# Fitting a nanobody to a helical face of a P2X7-like receptor

How does a binder grip a surface where oily and aromatic side chains lie among charged ones? Burying nonpolar groups releases water, but polar groups buried with them need new partners. That is the problem at this largely helical site on a chordate P2X purinoceptor 7-like protein.

Target sequence: MEWCSCDRCREMPKDKERICCGGGSESCVSRLADMDLYILDPGTLQFVRLYRNDVLAFQDEQEHGVDHREFRHAAYRDFVLWQFGRLGEGNGVAIPSCCVWRIWDTFPDPHGHYTGFIPNRL

Starting nanobody: QVQLVESGGGLVQAGGSLRLSCVVSGSDLDEQLHGWYRQAPGKQRELVAAIASEDIKLYVDSVKGRFTISKDNAKKTVYLQMNSLKPEDTADYFCNLIYLDDRYSSVWGQGTQVTVSS

The two are predicted to dock like this:
């Protein structure tokens, strides 16, 4: 795919999601150790959510189930914070294809396929 | 500039106990989140326990009831008390700071090896 330099992207359902991390094959963001530790580790995702709900007063984010959909949403949020920091309000970003698919491979939906994840709630 | 030094690992029989220590230095950060991670040979590094305060802790299911995380802010030290150790707990253990809000990248020390023999 001409829009991918890291050799790890996969096809996306929407043109605005056809984004590469911009790394080469040896420097892909989806391969960073911090990706495994903060974005793909269920324990870390659960702890960050617990901390944000308890200390930052997000009461509406009470413990739900621990299904893969909730893990994917947590991973998306934490990826944006990790790679882009706190963006100004209304400035959502699409996650690179290579990183989306690492999240989905780690927390799959066994009965579905990727249909797009656009953070229109940001 | 942040440095983390783990210690307290060793060889222990199944059912035994160890206490790991993590000394944190060079921090300019307020209200740090800490985690203990482990990595068994050929496996991915995974969270074991995390702490923000004595009231805000998380343990993964495989260690609940056996491990206790704590910290001493005056000594800038995070502890992991490991009881009822099993061979499955054999791994390199690492402490780390958990910060995502300001694009903070993790810094890792050398770790401390725990080997549990049956």
């Amino acid at each position: 795919m001409e829009w991918c330099s890291c050799d790890r992207c996969r096809e996306m359902p929407k043109d605005k999601e056809r984004i590469c991390c911009g790394g080469g094959s040896e420097s892909c963001v989806s391969r960073l150790a911090d990706m495994d530790l903060y974005i793909l580790d269920p324990g870390t995702l659960q702890f960050v959510r617990l901390y944000r709900n308890d200390v930052l007063a997000f009461q509406d984010e009470q413990e739900h189930g621990v299904d893969h959909r909730e893990f994917r949403h947590a991973a998306y949020r934490d990826f944006v914070l990790w790679q882009f920091g706190r963006l100004g309000e209304g400035n959502g970003v699409a996650i690179p294809s290579c990183c989306v698919w690492r999240i989905w491979d780690t927390f799959p939906d066994p009965h579905g396929h990727y249909t797009g994840f656009i953070p229109n709630r940001l | 500039q942040v440095q983390l030094v783990e210690s307290g690992g060793g060889l222990v029989q199944a059912g035994g106990s160890l206490r790991l220590s993590c000394v944190v230095s060079g921090s300019d950060l307020d209200e740090q989140l800490h985690g203990w991670y482990r990595q068994a040979p050929g496996k991915q590094r995974e969270l074991v326990a995390a702490i923000a305060s004595e009231d805000i802790k998380l343990y993964v299911d495989s260690v609940k009831g056996r491990f206790t995380i704590s910290k001493d802010n005056a000594k800038k030290t995070v502890y992991l008390q490991m009881n009822s150790l099993k061979p499955e707990d054999t791994a390199d253990y690492f402490c780390n700071l958990i910060y995502l809000d300001d694009r903070y990248s993790s810094v890792w020390g050398q770790g401390t090896q725990v080997t549990v023999s049956s």

Numbering is sequential along each chain, not by an antibody scheme, and CDR1 to CDR3 are the nanobody's variable loops. All structures and binding changes here are computed, with none measured in a laboratory. Every mutation is in the binder, and each mutant is made from and compared with the current lead, initially the starting nanobody.

## The variable loops on the helical face

In which direction does p.Ala52Leu + p.Arg103Leu + p.Ser105Val + p.Ser106Arg move binding? Sharply downward, by prediction. In the current lead, CDR2's Ala52 rests on target Tyr51. In CDR3, Arg103 meets target Trp82 and Gln83, while Ser105 brushes target Asp34 and Ser106 hydrogen-bonds to it. The mutant has no reliable pose, and no single mutation can be blamed.

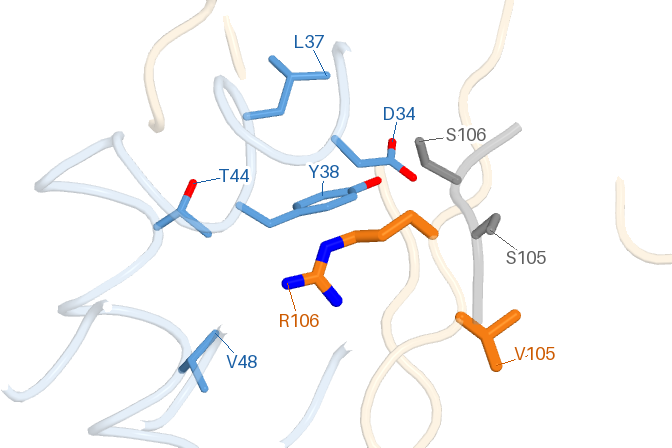
The p.Ser106Arg and p.Ser105Val sites near target Asp34, Leu37 and Tyr38, with old side chains gray, new ones orange and target residues blue. Only one of the repeated predictions is pictured each time, with dashes for its possible hydrogen bonds; some don't hold up in repeat predictions, and the text doesn't count them.

Is p.Leu58Lys favourable or unfavourable? Strongly unfavourable, the model suggests. Leu58 in CDR2 lies against target Gln46 and Phe47, whereas the lysine mutant cannot be placed with confidence. A charge probably suits this partly buried position poorly.

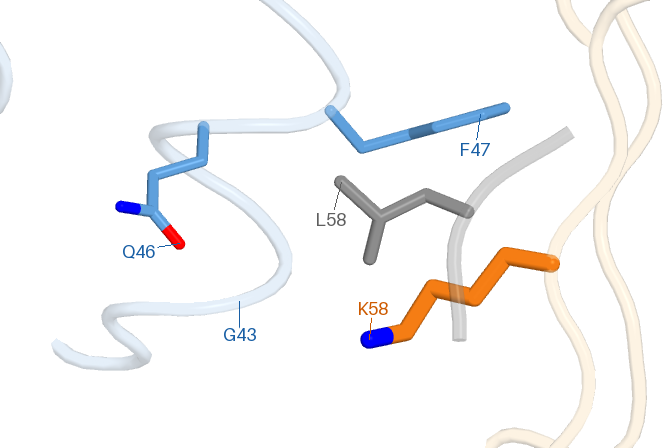
The p.Leu58Lys site beside target Gly43, Gln46 and Phe47.

Is binding better after p.Leu33Met + p.Ala50Phe + p.Ile56Asn + p.Arg103Phe? No, it is predicted to be far worse. CDR1's Leu33 and CDR2's Ala50 and Ile56 cover target Phe47, Tyr51 and Leu50, and Arg103 hydrogen-bonds to the backbone of target Gln83. Crowding and lost hydrogen bonding are possible causes, but the mutant yields no trustworthy pose to inspect.

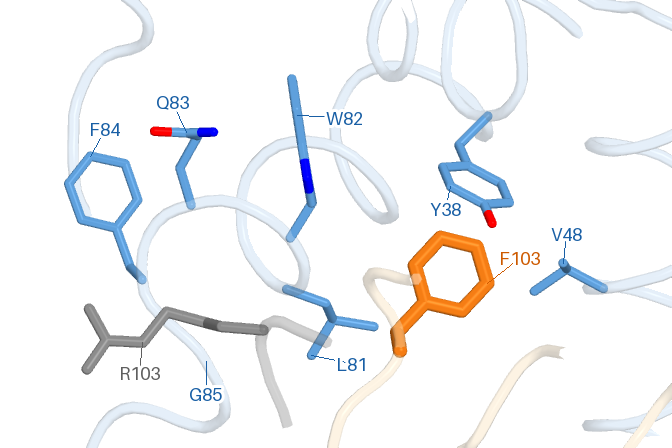
The p.Arg103Phe site, overlaid on the earlier pose, near target Leu81, Trp82 and Gln83.

Is the interaction likely to be reinforced by p.Tyr104Leu? Yes, stronger binding is predicted. Tyr104 in CDR3 only grazes target Trp82, but leucine nestles among target Tyr38, Asp78, Leu81 and Trp82 and forms a backbone hydrogen bond with Leu81. Its smaller, branched side chain seems to fit this hollow better.

The loop's other contacts shift too. Binder Asp102 bonds to the backbone of target Arg86, and Ser106 takes over from Leu97 in bonding to target Tyr38. Although binder Glu46 now approaches the like charge of target Asp41, this mutant becomes the current lead.

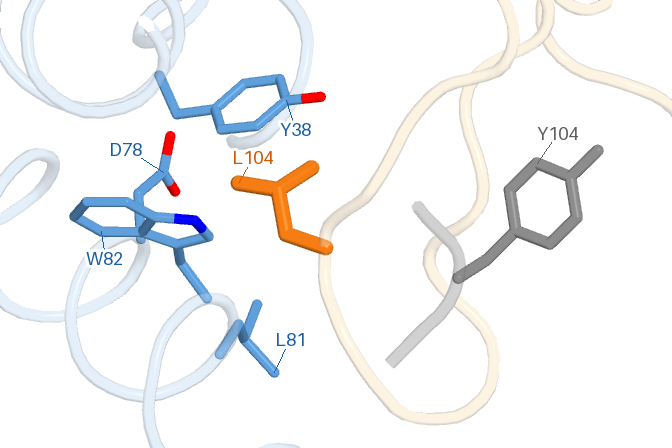
The p.Tyr104Leu site, with the binders superimposed, among target Tyr38, Asp78, Leu81 and Trp82.

## Around the target's Tyr38, Phe47 and Tyr51

Which way does binding go with p.Leu33Phe + p.Ala52Gly + p.Lys57Arg + p.Ser106Asn? Steeply downward in the model. Phe33 keeps leucine's partners and adds target Val55, and Asn106 still bonds to target Tyr38. However, Gly52 gives up alanine's contact with target Tyr51, Arg57 loses lysine's faint touch on target Leu50, and Leu104 leaves target Asp78. Their separate effects are unknown.

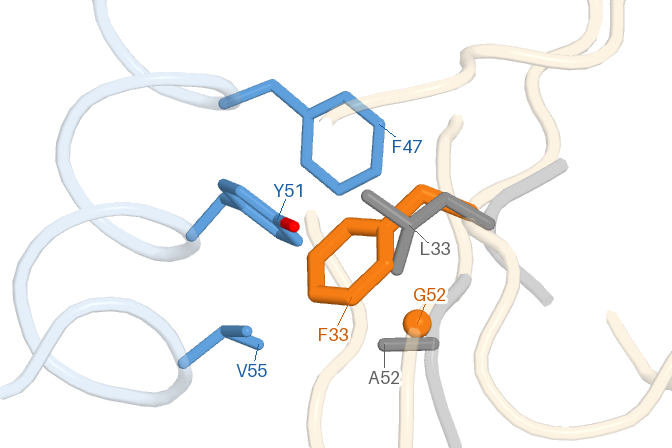
The p.Leu33Phe and p.Ala52Gly sites facing target Phe47, Tyr51 and Val55.

Does p.Ser105Thr help or hinder binding? It is expected to hinder it greatly. Serine hardly reaches target Tyr38, while threonine gains a backbone hydrogen bond to it. Elsewhere, binder Leu47 loses its bond to target Asp41, and binder Leu100 leaves target Val48. These mixed changes do not explain so large a drop.

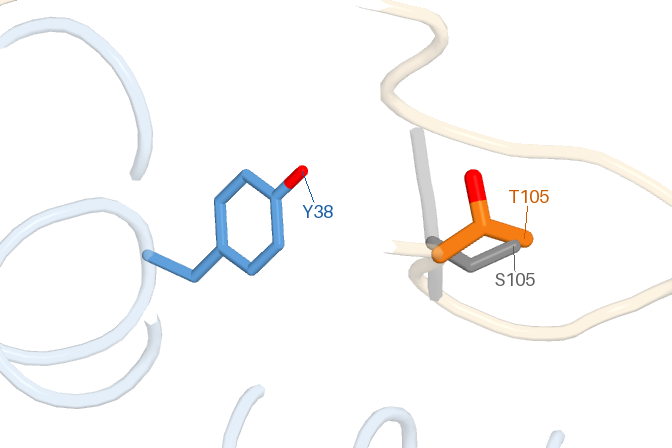
The p.Ser105Thr site beside target Tyr38.

Does p.Ala52Asn make binding better? No, the prediction is much worse. Alanine's methyl group sits against target Tyr51, and with asparagine no dependable pose emerges. The larger, polar amide may lack room or a hydrogen-bonding partner there.

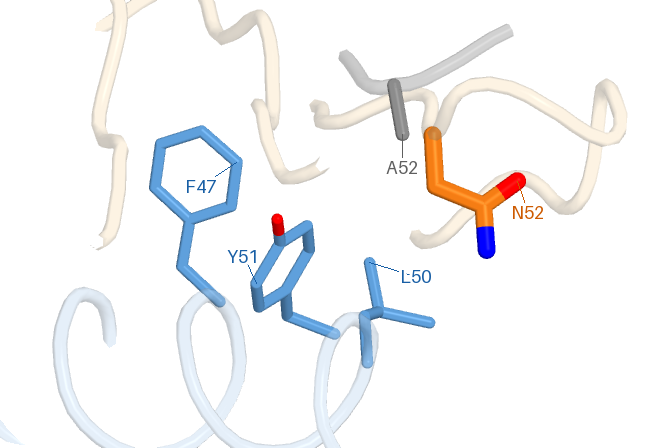
The p.Ala52Asn site near target Phe47, Leu50 and Tyr51.

Is p.Leu58Asn likely to reinforce the interaction? No, it is predicted to undermine it badly. Leu58 in the current lead spans target Gln46, Phe47 and Leu50, but asparagine retains only Phe47. Binder Leu47 also loses its bond to target Asp41. Taken with the lysine result, this suggests that position 58 needs a nonpolar side chain.

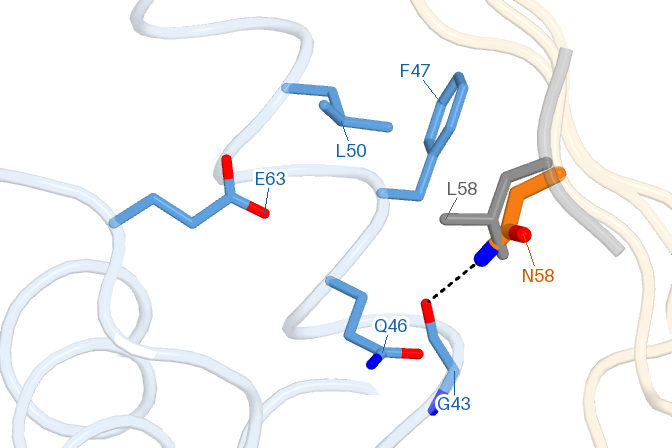
The p.Leu58Asn site near target Gln46, Phe47 and Leu50.

In which direction does p.Leu33Met shift binding? Downward, as modelled. Leucine bridges target Phe47 and Tyr51, whereas methionine holds only Phe47, and binder Ile98 slips off that ring. Both side chains are hydrophobic, so shape is the likelier cause.

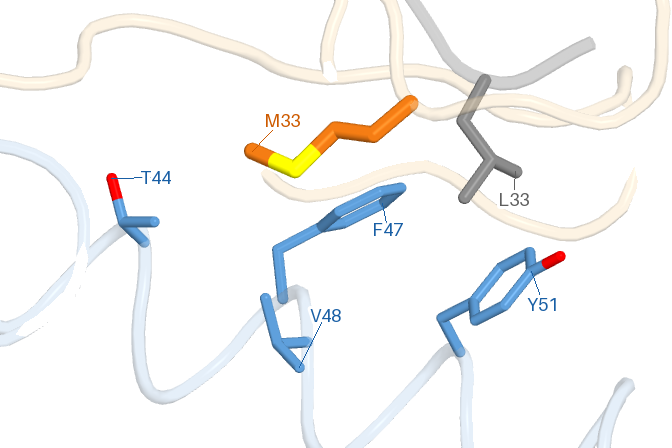
The p.Leu33Met site near target Thr44, Phe47, Val48 and Tyr51.

## CDR3 and its neighbouring loops

Is p.Leu104Lys favourable for binding, or unfavourable? Very unfavourable, by prediction. Leucine fills the hollow beside target Leu81, but lysine merely skims target Asp34 and Trp82, and the backbone bond to Leu81 disappears. Binder Leu97 and Ser106 return to their starting partners. Even with target Asp78 nearby, burying a charge here appears too costly.

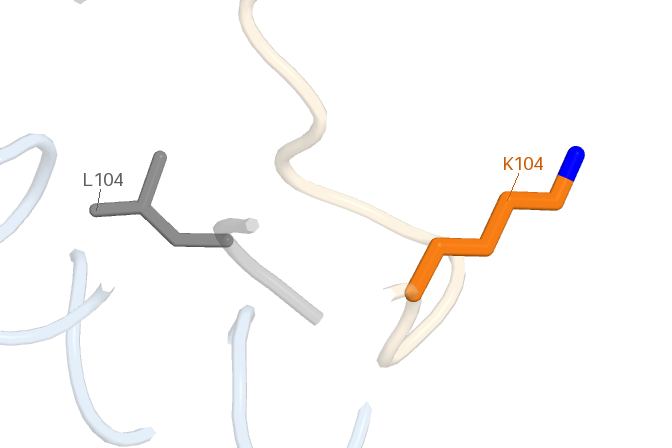
The p.Leu104Lys site, with the binders superimposed.

Is binding better with p.Leu58Asn + p.Asp101Ser + p.Leu104Pro + p.Ser106Gly? No, it is computed to be far worse, and the pose shifts. Asn58 again keeps only target Phe47, while Ser101 and Gly106 lose the hydrogen bonds to target Arg86 and Tyr38, respectively. Pro104 retains most of leucine's packing but not the bond to target Leu81, plausibly because proline has no backbone NH. Since p.Leu58Asn is damaging alone, the others' shares are unclear.

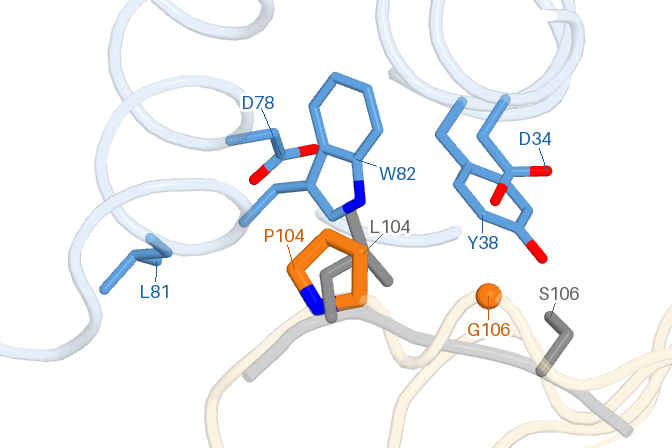
The p.Leu104Pro and p.Ser106Gly sites near target Asp34, Tyr38, Leu81 and Trp82.

Is the interaction likely to be strengthened by p.Ala50Gly + p.Ile56Ser + p.Ile98His + p.Ser106Leu? No, the model expects it to weaken. Gly50 and His98 only brush target Phe47, which their predecessors press against. Ser56 exchanges packing on target Leu50 for a hydrogen bond to target Asp54, and Leu106 leans on target Tyr38 without serine's hydrogen bonds. Thinner nonpolar cover over the helix may be the combined cost.

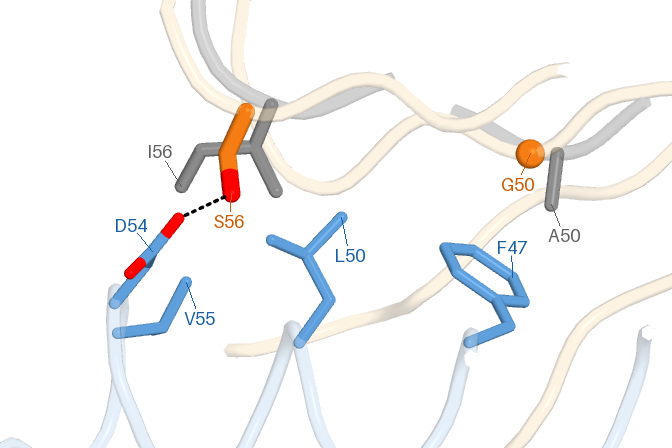
The p.Ile56Ser and p.Ala50Gly sites near target Phe47, Leu50 and Asp54.

Which way does p.Leu33Phe + p.Ile98Leu + p.Leu100Lys + p.Asp101Ala take binding? The predicted direction is downward. Phe33 preserves contact with target Phe47 and Tyr51, and Leu98 adds target Tyr38 to Phe47. Lys100, though, abandons leucine's place on target Val48 and Tyr51, and Ala101 drops the backbone bond to target Arg86. Loosening this stretch of CDR3 could account for the result.

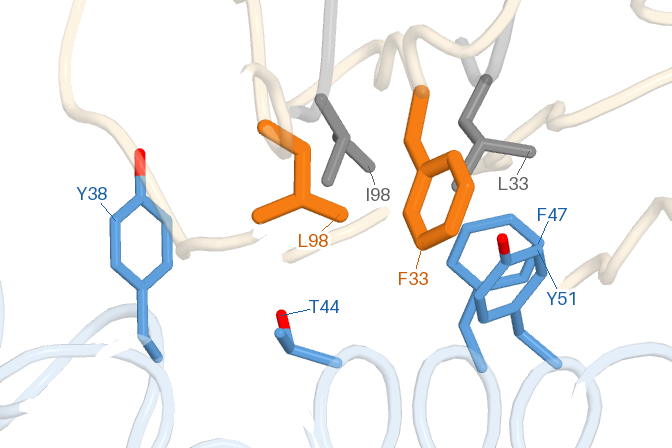
The p.Leu33Phe and p.Ile98Leu sites near target Tyr38, Phe47 and Tyr51.

Is p.Ala52Thr + p.Ser53Asn + p.Ile98Phe + p.Ser106Met favourable or unfavourable? Favourable, according to the prediction. Thr52 trades target Tyr51 for Phe47 and Val55, and Asn53 lightly touches target Tyr51 and Val55 where serine had no lasting partner. Phe98 replaces isoleucine against target Phe47. Met106 gives up serine's side-chain bond to target Tyr38, but keeps the backbone bond and packs against target Leu37 and Tyr38.

Binder Glu54 also reaches target Val55, and Asp101 bonds to target Tyr51. Broader nonpolar contact may explain the gain, though no mutation can be credited alone. This mutant becomes the current lead.

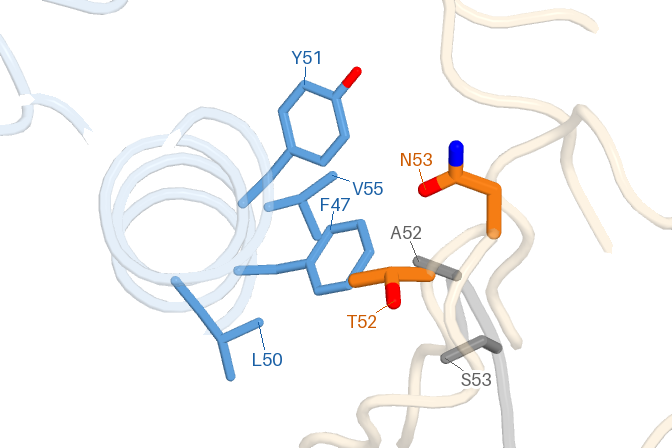
The p.Ala52Thr and p.Ser53Asn sites near target Phe47, Tyr51 and Val55.

Does binding improve after p.Leu100Gln? No, it is modelled as worse. Leu100 covers target Val48 and Tyr51 and bonds through its backbone to target Arg86, while glutamine finds no stable contact. Neighbouring Asp101 loses its bonds to target Tyr51 and Arg86. As the earlier lysine also suggests, nonpolar packing here seems to hold the loop in place.

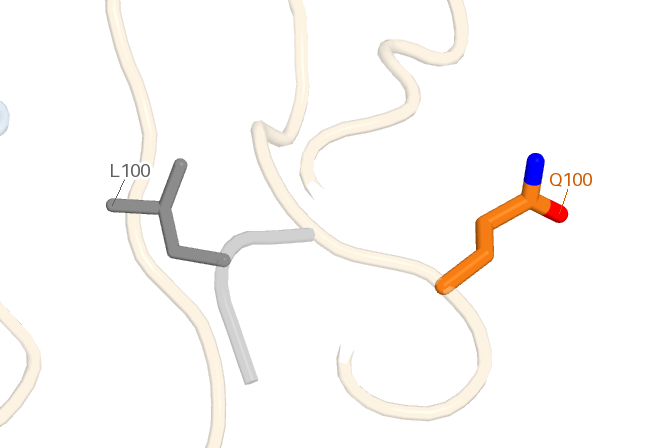
The p.Leu100Gln site, with the binders superimposed.

Is p.Thr52Met + p.Asp101Leu + p.Leu104Glu + p.Met106Ile likely to reinforce the interaction? No, it is predicted to weaken it severely. The replaced residues engage target Phe47 and Val55 (Thr52), Tyr51 and Arg86 (Asp101), the Leu81 hollow (Leu104), and Leu37 and Tyr38 (Met106). No credible pose remains. Glutamate near target Asp78 is one suspect, but it is not tested alone.

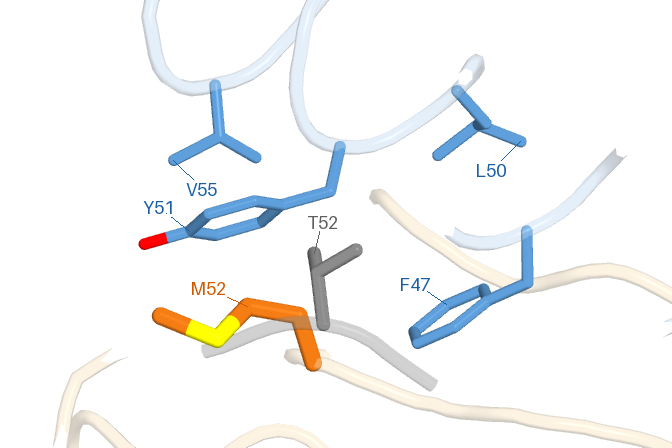
The p.Thr52Met site, overlaid on the earlier pose, near target Phe47, Tyr51 and Val55.

## The whole interface

The best design overall carries p.Ala52Thr + p.Ser53Asn + p.Ile98Phe + p.Tyr104Leu + p.Ser106Met. It has a confidently modelled interface and is predicted to bind far better than the starting nanobody.

Final nanobody: QVQLVESGGGLVQAGGSLRLSCVVSGSDLDEQLHGWYRQAPGKQRELVAAITNEDIKLYVDSVKGRFTISKDNAKKTVYLQMNSLKPEDTADYFCNLFYLDDRLSMVWGQGTQVTVSS

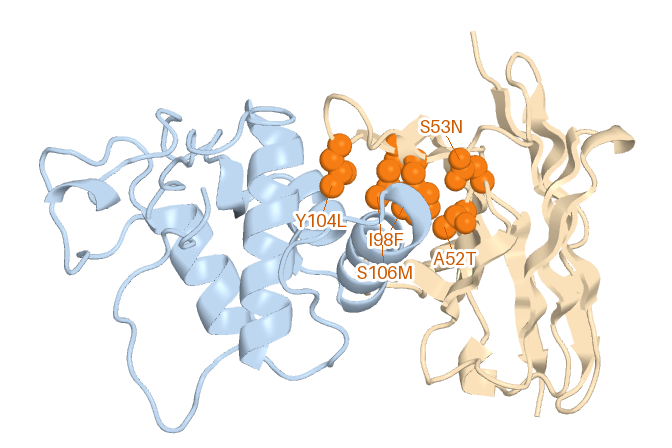
The final complex, with the target pale blue, the binder pale orange and side chains that differ from the start as orange spheres.

What does this target want from a binder? The predictions favour nonpolar cover over its Phe47, Val48, Leu50 and Tyr51, supplied by binder Leu33, Ala50, Ile56, Leu58, Phe98 and Leu100, with a compact residue at 52. They also favour leucine at binder position 104, in the hollow formed by target Tyr38, Asp78, Leu81 and Trp82. Backbone hydrogen bonds from CDR3 to target Tyr38, Leu81 and Arg86 accompany this packing. Binder Met106 and the framework's Tyr37 and Trp108 cover target Leu37, although Thr52, Asn53, Phe98 and Met106 are supported only as a set.

The predictions argue against lysine or asparagine at binder position 58, glutamine at 100, lysine at 104 and asparagine at 52. Even conservative swaps, such as methionine at 33 or threonine at 105, lower predicted binding, so a side chain's shape needs as much attention as its polarity.